The binder covered a largely nonpolar stretch of β-strands, along with a neighbouring helix and loops, on HsaB, the reductase subunit of a flavin-dependent monooxygenase from Mycolicibacterium. All structures and binding outcomes here came from computation, not measurement.

Target sequence: MTSGQQGAESVPRRFSSAEIKSAFGHFSTGVTIITGQSDGMPQGFTCQSFVALSMDPTYIGFCPGRSSTSWPRIRPSGAVCINILASDQEPLCRTFADRRQDRFAHVLWRPGRNGAPAFDGVLARIEANVVNEIEAGDHTIVVAEPTEFWVSPARSPLLYYRGAFGCPHDATGVGA

Starting minibinder, 63 residues: MDDGAVIPIPPMDIKGRFVTVFIFVNKEGELLIIILIFKKGRDQEVKEFKSLEEAEEFIEKLK

Predicted starting complex, target first:
Amino acid sequence: MTSGQQGAESVPRRFSSAEIKSAFGHFSTGVTIITGQSDGMPQGFTCQSFVALSMDPTYIGFCPGRSSTSWPRIRPSGAVCINILASDQEPLCRTFADRRQDRFAHVLWRPGRNGAPAFDGVLARIEANVVNEIEAGDHTIVVAEPTEFWVSPARSPLLYYRGAFGCPHDATGVGA
Amino acid sequence: MDDGAVIPIPPMDIKGRFVTVFIFVNKEGELLIIILIFKKGRDQEVKEFKSLEEAEEFIEKLK
């Protein structure tokens, strides 16, 4: 750093990794559970990184960690379901974020058209086929093409913000 | 929870391109920025940067 040019306000924009994580934690997200199957057995994990990537063609993305035990099992099938959680599904989110067994014992689910487990009671579901997986350090970026959509008209989303769960409660009512 | 935070920034439309930025912090604490670019007609580009400054410069050149 040049001492002669140093005013806190004058330095080039730089952020530490911690500052970046903190700033980005202020962007609230929905919560999903990404599901698939391995030899007919249901697999799934909680995922915050769901994103729309393109409208034409329609692509979505999500970012499994390389330490995930579920994603390597789902990957060979090439087929997923994105289960977008409703406001009353925080316990389900926590179950699929936990590495303990028996994740599927406590949710009603059926195989969707692509074979991936589709959960009851969710805000929305997207079935998709994986089209690419891009290396990204400790994660990958999975690009998928949706094949089926389903949306519940009457439910509110589960939100995640700075490590806390919430929902859109009072400002818009539930009808929005 | 898995590893360090991954926050996708909502896609930007830049001259008919859908530009999505992913910011990762690896296990050594280093930044990795991946920019996915989708253009009408299915051309996909993937760009990688190790600093926010380089990534911002790239996005500015797209504009």
């Amino acid at each position: 750093m040049t001492s002669g040019q140093q005013g806190a306000e004058s330095v080039p924009r730089r952020f530490s990794s911690a500052e970046i994580k903190s700033a980005f934690g202020h962007f609230s997200t929905g919560v999903t559970i990404i599901t698939g199957q391995s030899d007919g057995m249901p697999q799934g994990f909680t995922c915050q990184s769901f994103v729309a990537l393109s409208m034409d063609p329609t692509y979505i993305g999500f970012c499994p960690g390389r330490s995930s035990t579920s994603w390597p099992r789902i990957r060979p099938s090439g087929a997923v379901c994105i289960n977008i959680l409703a406001s009353d599904q925080e316990p389900l989110c926590r179950t699929f974020a936990d590495r303990r067994q028996d994740r599927f014992a406590h949710v009603l689910w059926r195989p969707g058209r692509n074979g991936a487990p589709a959960f009851d009671g969710v805000l929305a579901r997207i079935e998709a086929n994986v089209v690419n997986e891009i290396e990204a350090g400790d994660h990958t970026i999975v690009v998928a093409e949706p094949t089926e959509f389903w949306v519940s008209p009457a439910r509110s989303p589960l939100l995640y913000y700075r490590g806390a769960f919430g929902c859109p409660h009072d400002a818009t009512g539930v009808g929005a | 929870m898995d590893d360090g935070a991954v926050i996708p920034i909502p896609p930007m439309d830049i001259k008919g391109r859908f530009v999505t930025v992913f910011i990762f912090v690896n296990k050594e604490g280093e930044l990795l920025i991946i920019i996915l670019i989708f253009k009408k007609g299915r051309d996909q580009e993937v760009k990688e940067f190790k600093s926010l400054e380089e990534a911002e410069e790239f996005i500015e050149k797209l504009k």

The starting sequence was the first working design. Valine in place of both Ile23 and Ile34 left predicted binding about the same. On adjacent binder strands, Val34 still rested on target Ile141, while Val23 only grazed target Phe24, where isoleucine had packed. The lost methyl groups apparently mattered little, and neither substitution was kept.

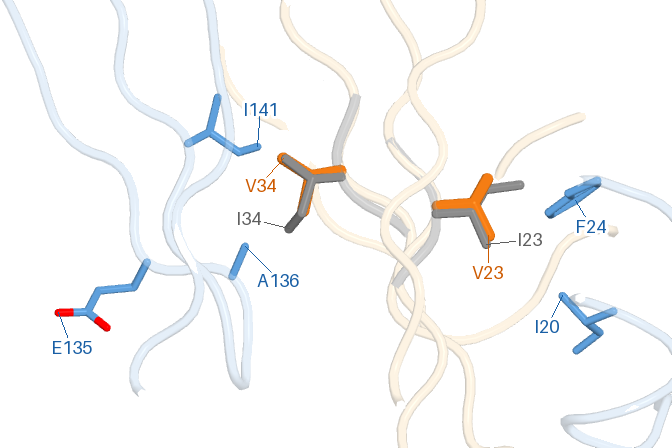
Valine in place of Ile23 and Ile34 (old side chains gray, new orange), with target residues including Phe24 and Ile141 in blue. In every panel, a dashed line is a polar contact in that particular model; the description keeps to bonds found in a majority of the models.

With tyrosine in place of Phe24 and methionine in place of Leu52, the modelled interaction got weaker, and both were dropped. The binder's Phe24, on its third strand, had sat among target Cys63, Ala136, His139 and Ile141, whereas helical Leu52 had no consistent partner. Burying a hydroxyl may have been costly, but the variant had no reliable pose and neither substitution was tested alone.

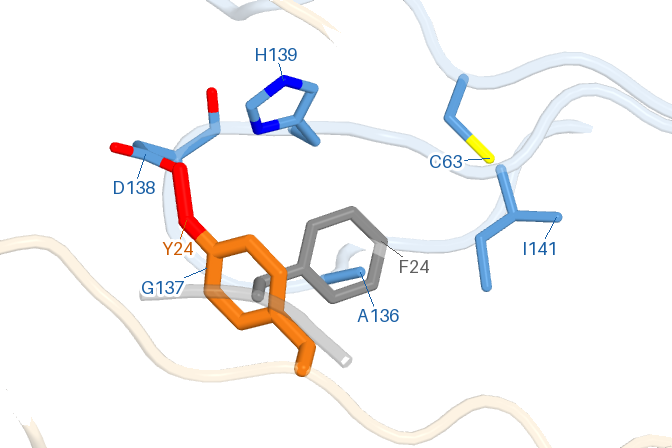
Tyrosine in place of binder Phe24, with target Cys63, Ala136, His139 and Ile141.

Methionine in place of Val6, lysine in place of Asn26 and tryptophan in place of Phe38 made predicted binding far weaker. Of these strand residues, Val6 had touched target Cys63 and His139, Asn26 had skimmed Asp138, and Phe38 had fitted against Leu53, Ser54, Tyr59 and Val143. Larger side chains may have crowded these sites, though the binder's placement was too uncertain to tell. None was retained.

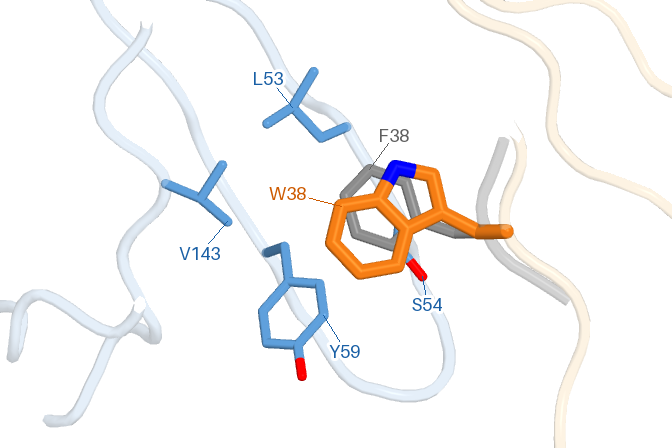
Tryptophan in place of Phe38, with target Leu53, Ser54, Tyr59 and Val143.

Proline in place of Gly4 and tyrosine in place of Pro11 made predicted binding far stronger, and this variant became the working design. Gly4 had hardly reached target His139, but Pro4 lay against Phe24 and Gly25 of the target helix. Tyr11 kept proline's contact with target Ala52 and extended to Leu53 and Met55. Binder Met1 also gained a backbone hydrogen bond to target Tyr160, and binder Ile7 reached target Phe27. Both loop substitutions plausibly buried more nonpolar surface, but their shares were not separated.

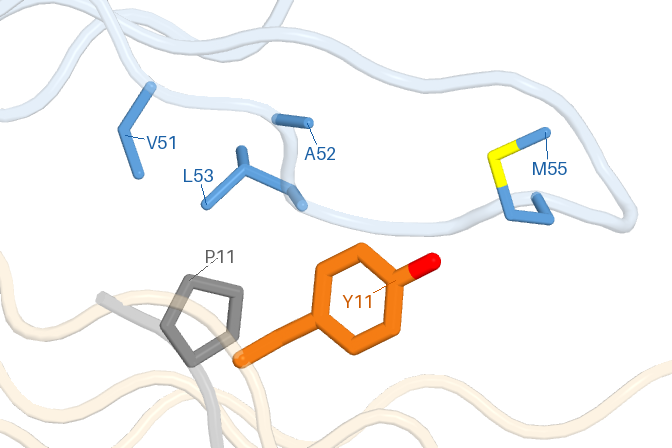
Tyrosine in place of Pro11, with target Val51, Ala52, Leu53 and Met55.

Asparagine in place of Tyr11 weakened the modelled interaction. It hydrogen-bonded to the backbone of target Ala52 but gave up the ring's packing on Ala52, Leu53 and Met55, and binder Lys40 lost its salt bridge to target Asp56. A small polar group seemed a poor exchange for covering this patch, so tyrosine stayed.

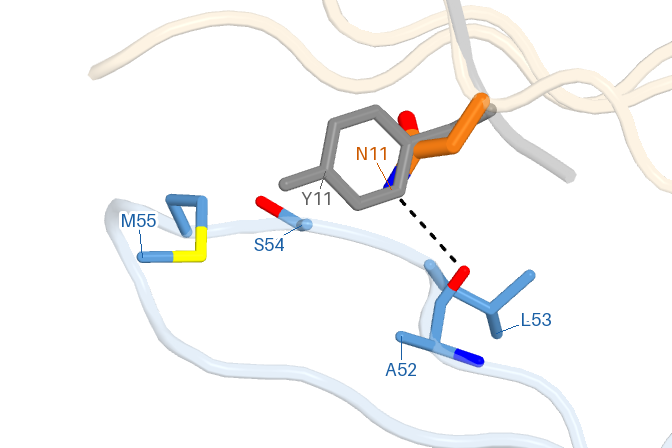
Asparagine in place of Tyr11, with target Ala52, Leu53, Ser54 and Met55.

With glutamine in place of Val6, predicted binding was far weaker. Valine had rested on target Cys63, while glutamine found no lasting contact. The binder shifted, its Met1 losing contacts with target Tyr160 and Phe165 and its Pro4 leaving target Phe24. The compact, strand-favouring valine probably helped position the whole N-terminal segment, and it was retained.

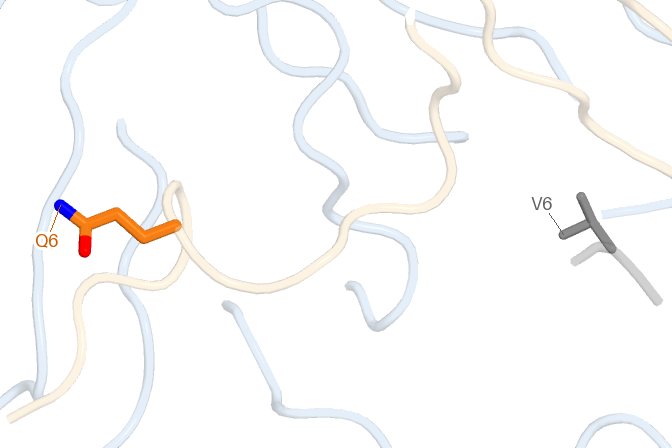
Glutamine in place of Val6, with the old binder laid onto the new pose.

A variant with phenylalanine in place of Leu31, tryptophan in place of Phe38 and tyrosine in place of Val46 had a far weaker modelled interaction and was discarded. Leu31 had contacted target Ile20, Val46 target Ile134, and Phe38 the patch around target Tyr59. No dependable pose emerged, perhaps because these strand positions lacked room. Tryptophan at 38 had now accompanied two large losses, though never alone.

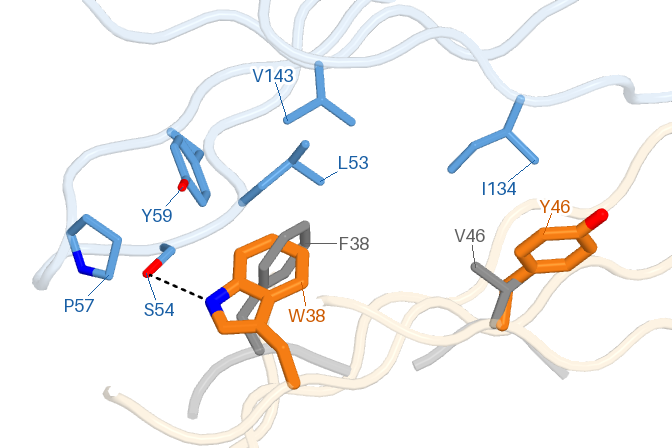
Tryptophan in place of Phe38 and tyrosine in place of Val46, with target Leu53, Tyr59, Ile134 and Val143.

Phenylalanine in place of Met1, alanine in place of Pro8 and tyrosine in place of Lys47 strengthened predicted binding, and all three entered the working design. Phe1 kept methionine's packing with target Gln48, Cys93, Tyr160 and Phe165 and added Thr46 and Ala97, suggesting that a ring filled this partly aromatic site more fully. Ala8, on the first strand, retained target Val51 but lost Ser49, and position 47 had no stable contact before or after. Binder Asp2 gained a hydrogen bond to target Tyr160, while binder Val25 left target Lys21.

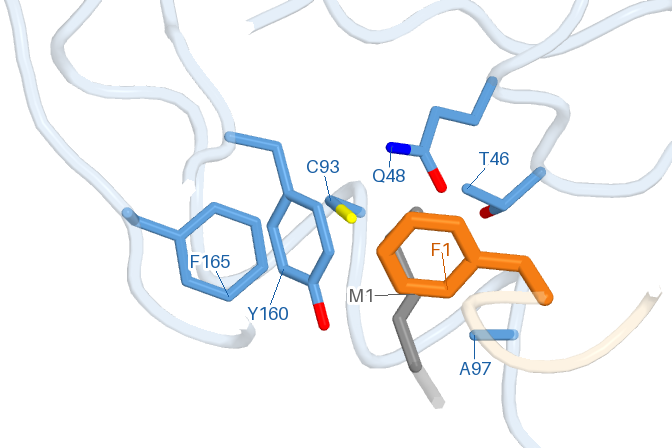
Phenylalanine in place of Met1, with the old binder laid onto the new pose, among target Thr46, Gln48, Cys93, Ala97, Tyr160 and Phe165.

With isoleucine in place of Asp3, the modelled interaction got weaker. This loop residue traded a salt bridge with target Lys21 for simple packing against it, and binder Asp2 lost its hold on target Tyr160. A negative charge appeared to suit the lysine better, and aspartate stayed.

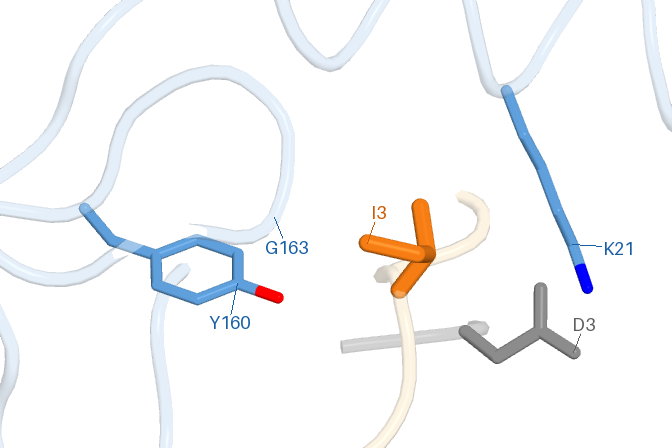
Isoleucine in place of Asp3, with target Lys21, Tyr160 and Gly163.

Leucine in place of Ile9 gave stronger predicted binding and was carried forward. Either loop residue only brushed target Val51, so direct contact did not explain the gain. Binder Asp2 exchanged a hydrogen bond and packing with target Tyr160 for a salt bridge to Lys21, and binder Pro4 gained contact with target Gly25 and Gln48. Moving the side-chain branch away from the backbone may have let the segment settle differently.

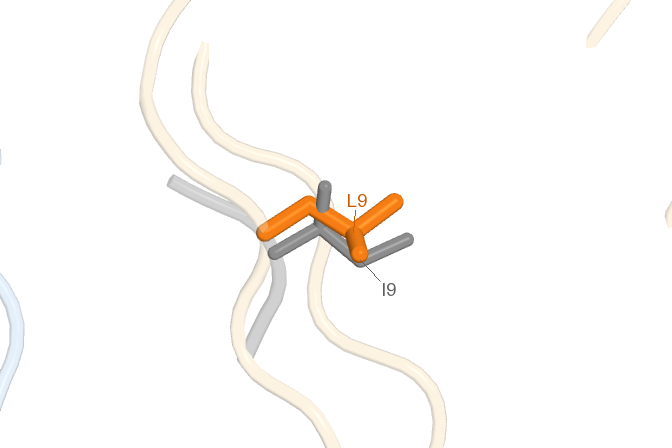
Leucine in place of Ile9 on the binder.

Proline in place of Ala8, a return to the starting residue, made the modelled interaction far weaker. Contact with target Val51 became marginal, binder Pro4 left target Phe24 and Gly25, and binder Asp3 moved from target Lys21 to Gln48. New hydrogen bonds to target Gln48 and His139 did not compensate. Proline restricts the backbone and lacks an amide hydrogen, which probably suited this strand poorly in the working design. Alanine remained.

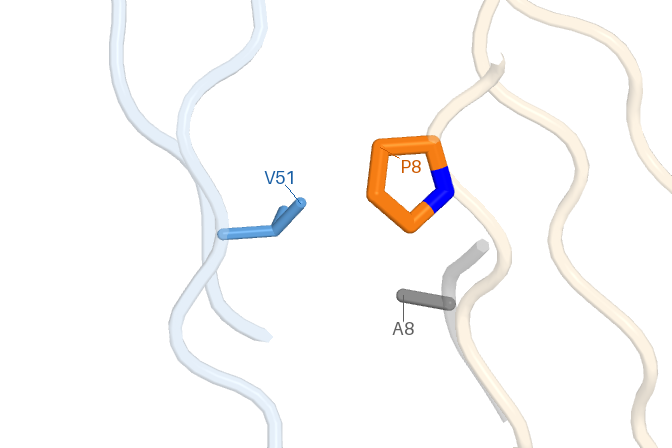
Proline in place of Ala8 beside target Val51, with the old binder laid onto the new pose.

Phenylalanine in place of Lys39 left predicted binding essentially unchanged and was not adopted. The loop lysine had only skirted target Asp56 and Pro57, and the ring found no regular partner, suggesting that this position lay at the margin of the interface.

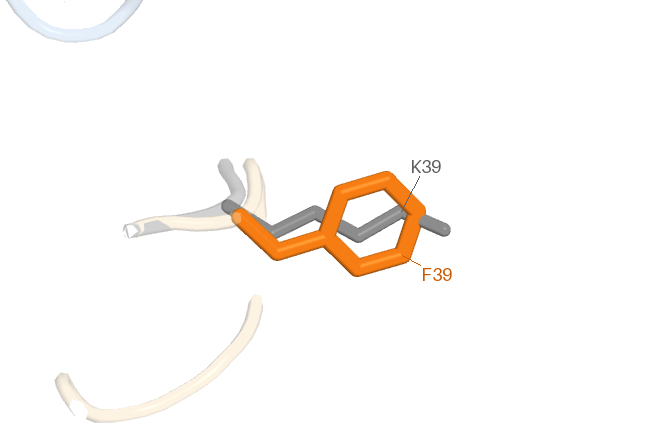
Phenylalanine in place of Lys39 on the binder.

With glutamate in place of both Ala5 and Lys27, the modelled interaction held roughly level. Glu5 kept alanine's contact with target Lys21 and added packing and a hydrogen bond to His139, while position 27 remained just within reach of target Ser17. The cost of stripping water from a carboxylate may have offset the new bond. Neither loop substitution was kept.

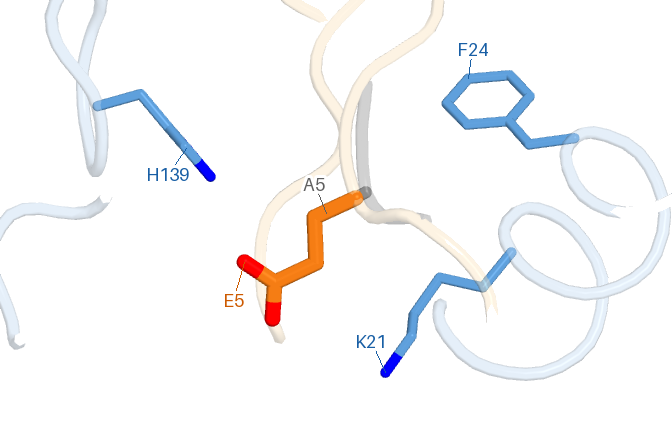
Glutamate in place of Ala5, with target Lys21, Phe24 and His139.

Isoleucine in place of Leu32 made no clear difference to predicted binding. Packing on target Ala136 loosened to glancing contact with Ala136 and Gly137, so this fourth-strand position seemed tolerant of a change in branching. The working design kept leucine.

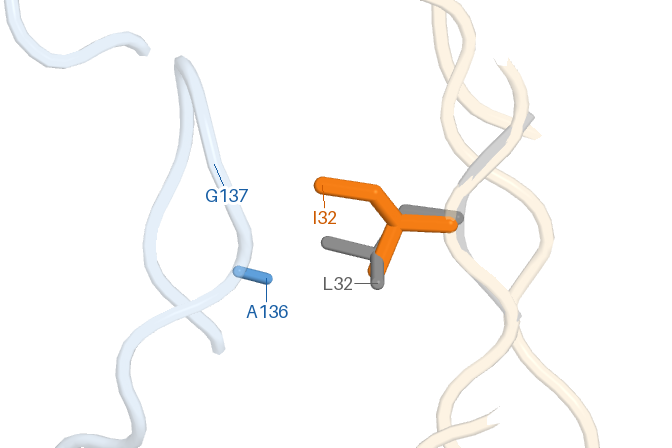
Isoleucine in place of Leu32, with target Ala136 and Gly137.

Valine in place of Ile7, together with arginine in place of Lys40, weakened predicted binding, and the pair was set aside. Val7 still met target Phe24 and Phe27, but Arg40 lost the loop's salt bridge to target Asp56. Binder Asp2 also lost its bridge to target Lys21, although binder Arg42 gained one to target Glu145. Either the smaller strand residue or the rearranged charge pairs could have been responsible.

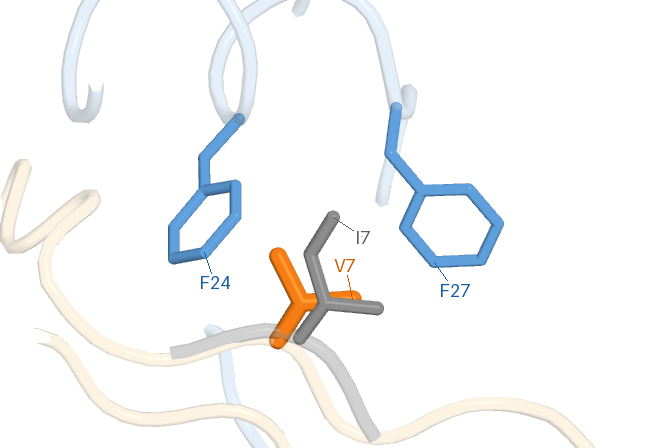
Valine in place of Ile7, with target Phe24 and Phe27.

With arginine in place of Phe18, the modelled interaction got weaker. The third-strand ring had lain across target Ser54, Met55 and Asp56, whereas arginine made only faint contact, and binder Tyr11 lost its packing on target Ala52, Leu53 and Met55. The two rings probably supported each other, and phenylalanine stayed.

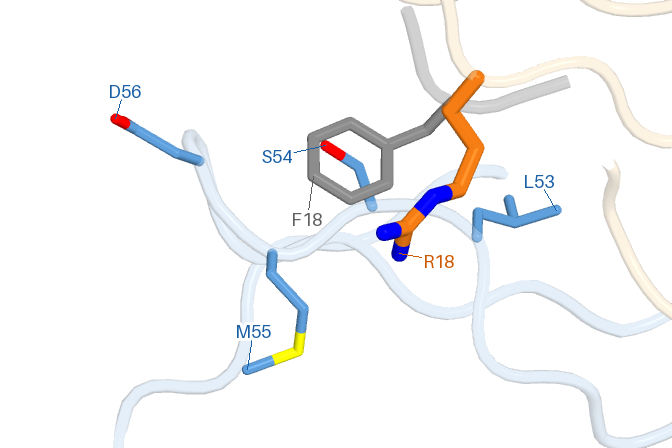
Arginine in place of Phe18, with target Leu53, Ser54, Met55 and Asp56.

Valine in place of Ile23, glutamine in place of Leu36 and arginine in place of Lys40 left predicted binding far weaker, with no trustworthy pose, and none was kept. Leu36, on the fourth strand, had lain against target Leu53 and Ile134, an unpromising setting for a polar amide. That made glutamine a plausible cause, since Val23 had seemed tolerated earlier, but Arg40 had also appeared in a previous loss.

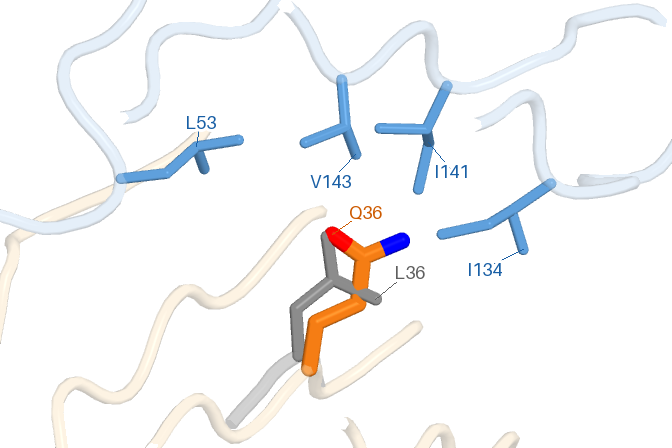
Glutamine in place of Leu36, with the variant laid onto the earlier design's pose, near target Leu53, Ile134, Ile141 and Val143.

The best design overall carried Phe1, Pro4, Ala8, Leu9, Tyr11 and Tyr47. Its interface was confidently modelled, and its predicted binding was far stronger than at the start.

Final sequence: FDDPAVIALPYMDIKGRFVTVFIFVNKEGELLIIILIFKKGRDQEVYEFKSLEEAEEFIEKLK

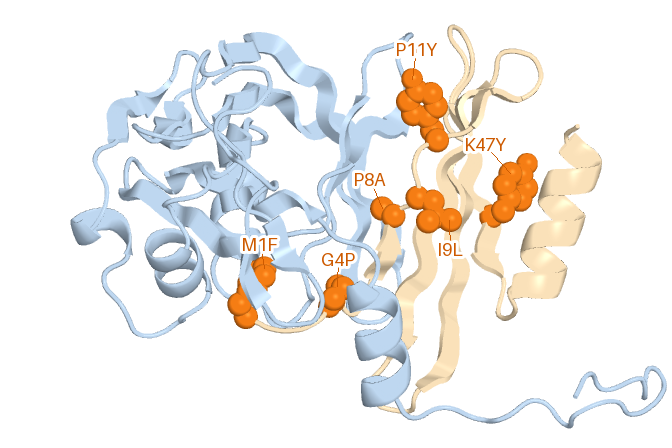
The final complex, with the target pale blue, the binder pale orange and side chains that differ from the start as orange spheres.

On this target, the predictions favoured a nonpolar sheet face, with binder Phe22, Phe24, Leu36 and Phe38 covering the region around target Leu53, Cys63 and Ile141. They favoured aromatic rings at binder positions 11 and 18 beside target Met55. In the N-terminal segment, single substitutions supported an acid at 3 near target Lys21, compact nonpolar residues at 6 and 8, and leucine at 9. Binder Phe1 near target Tyr160, Pro4 and Ile7 on target Phe24, and Lys40 opposite target Asp56 also looked useful, although that evidence came from combined substitutions. Tyr47 had no evident interface role.

The predictions disfavoured proline at 8, isoleucine at 3 and the polar or charged replacements tried at 6, 11 and 18. Less certainly, they argued against added polarity at binder positions 24 and 36, and against extra bulk at already packed strand positions, particularly tryptophan at 38.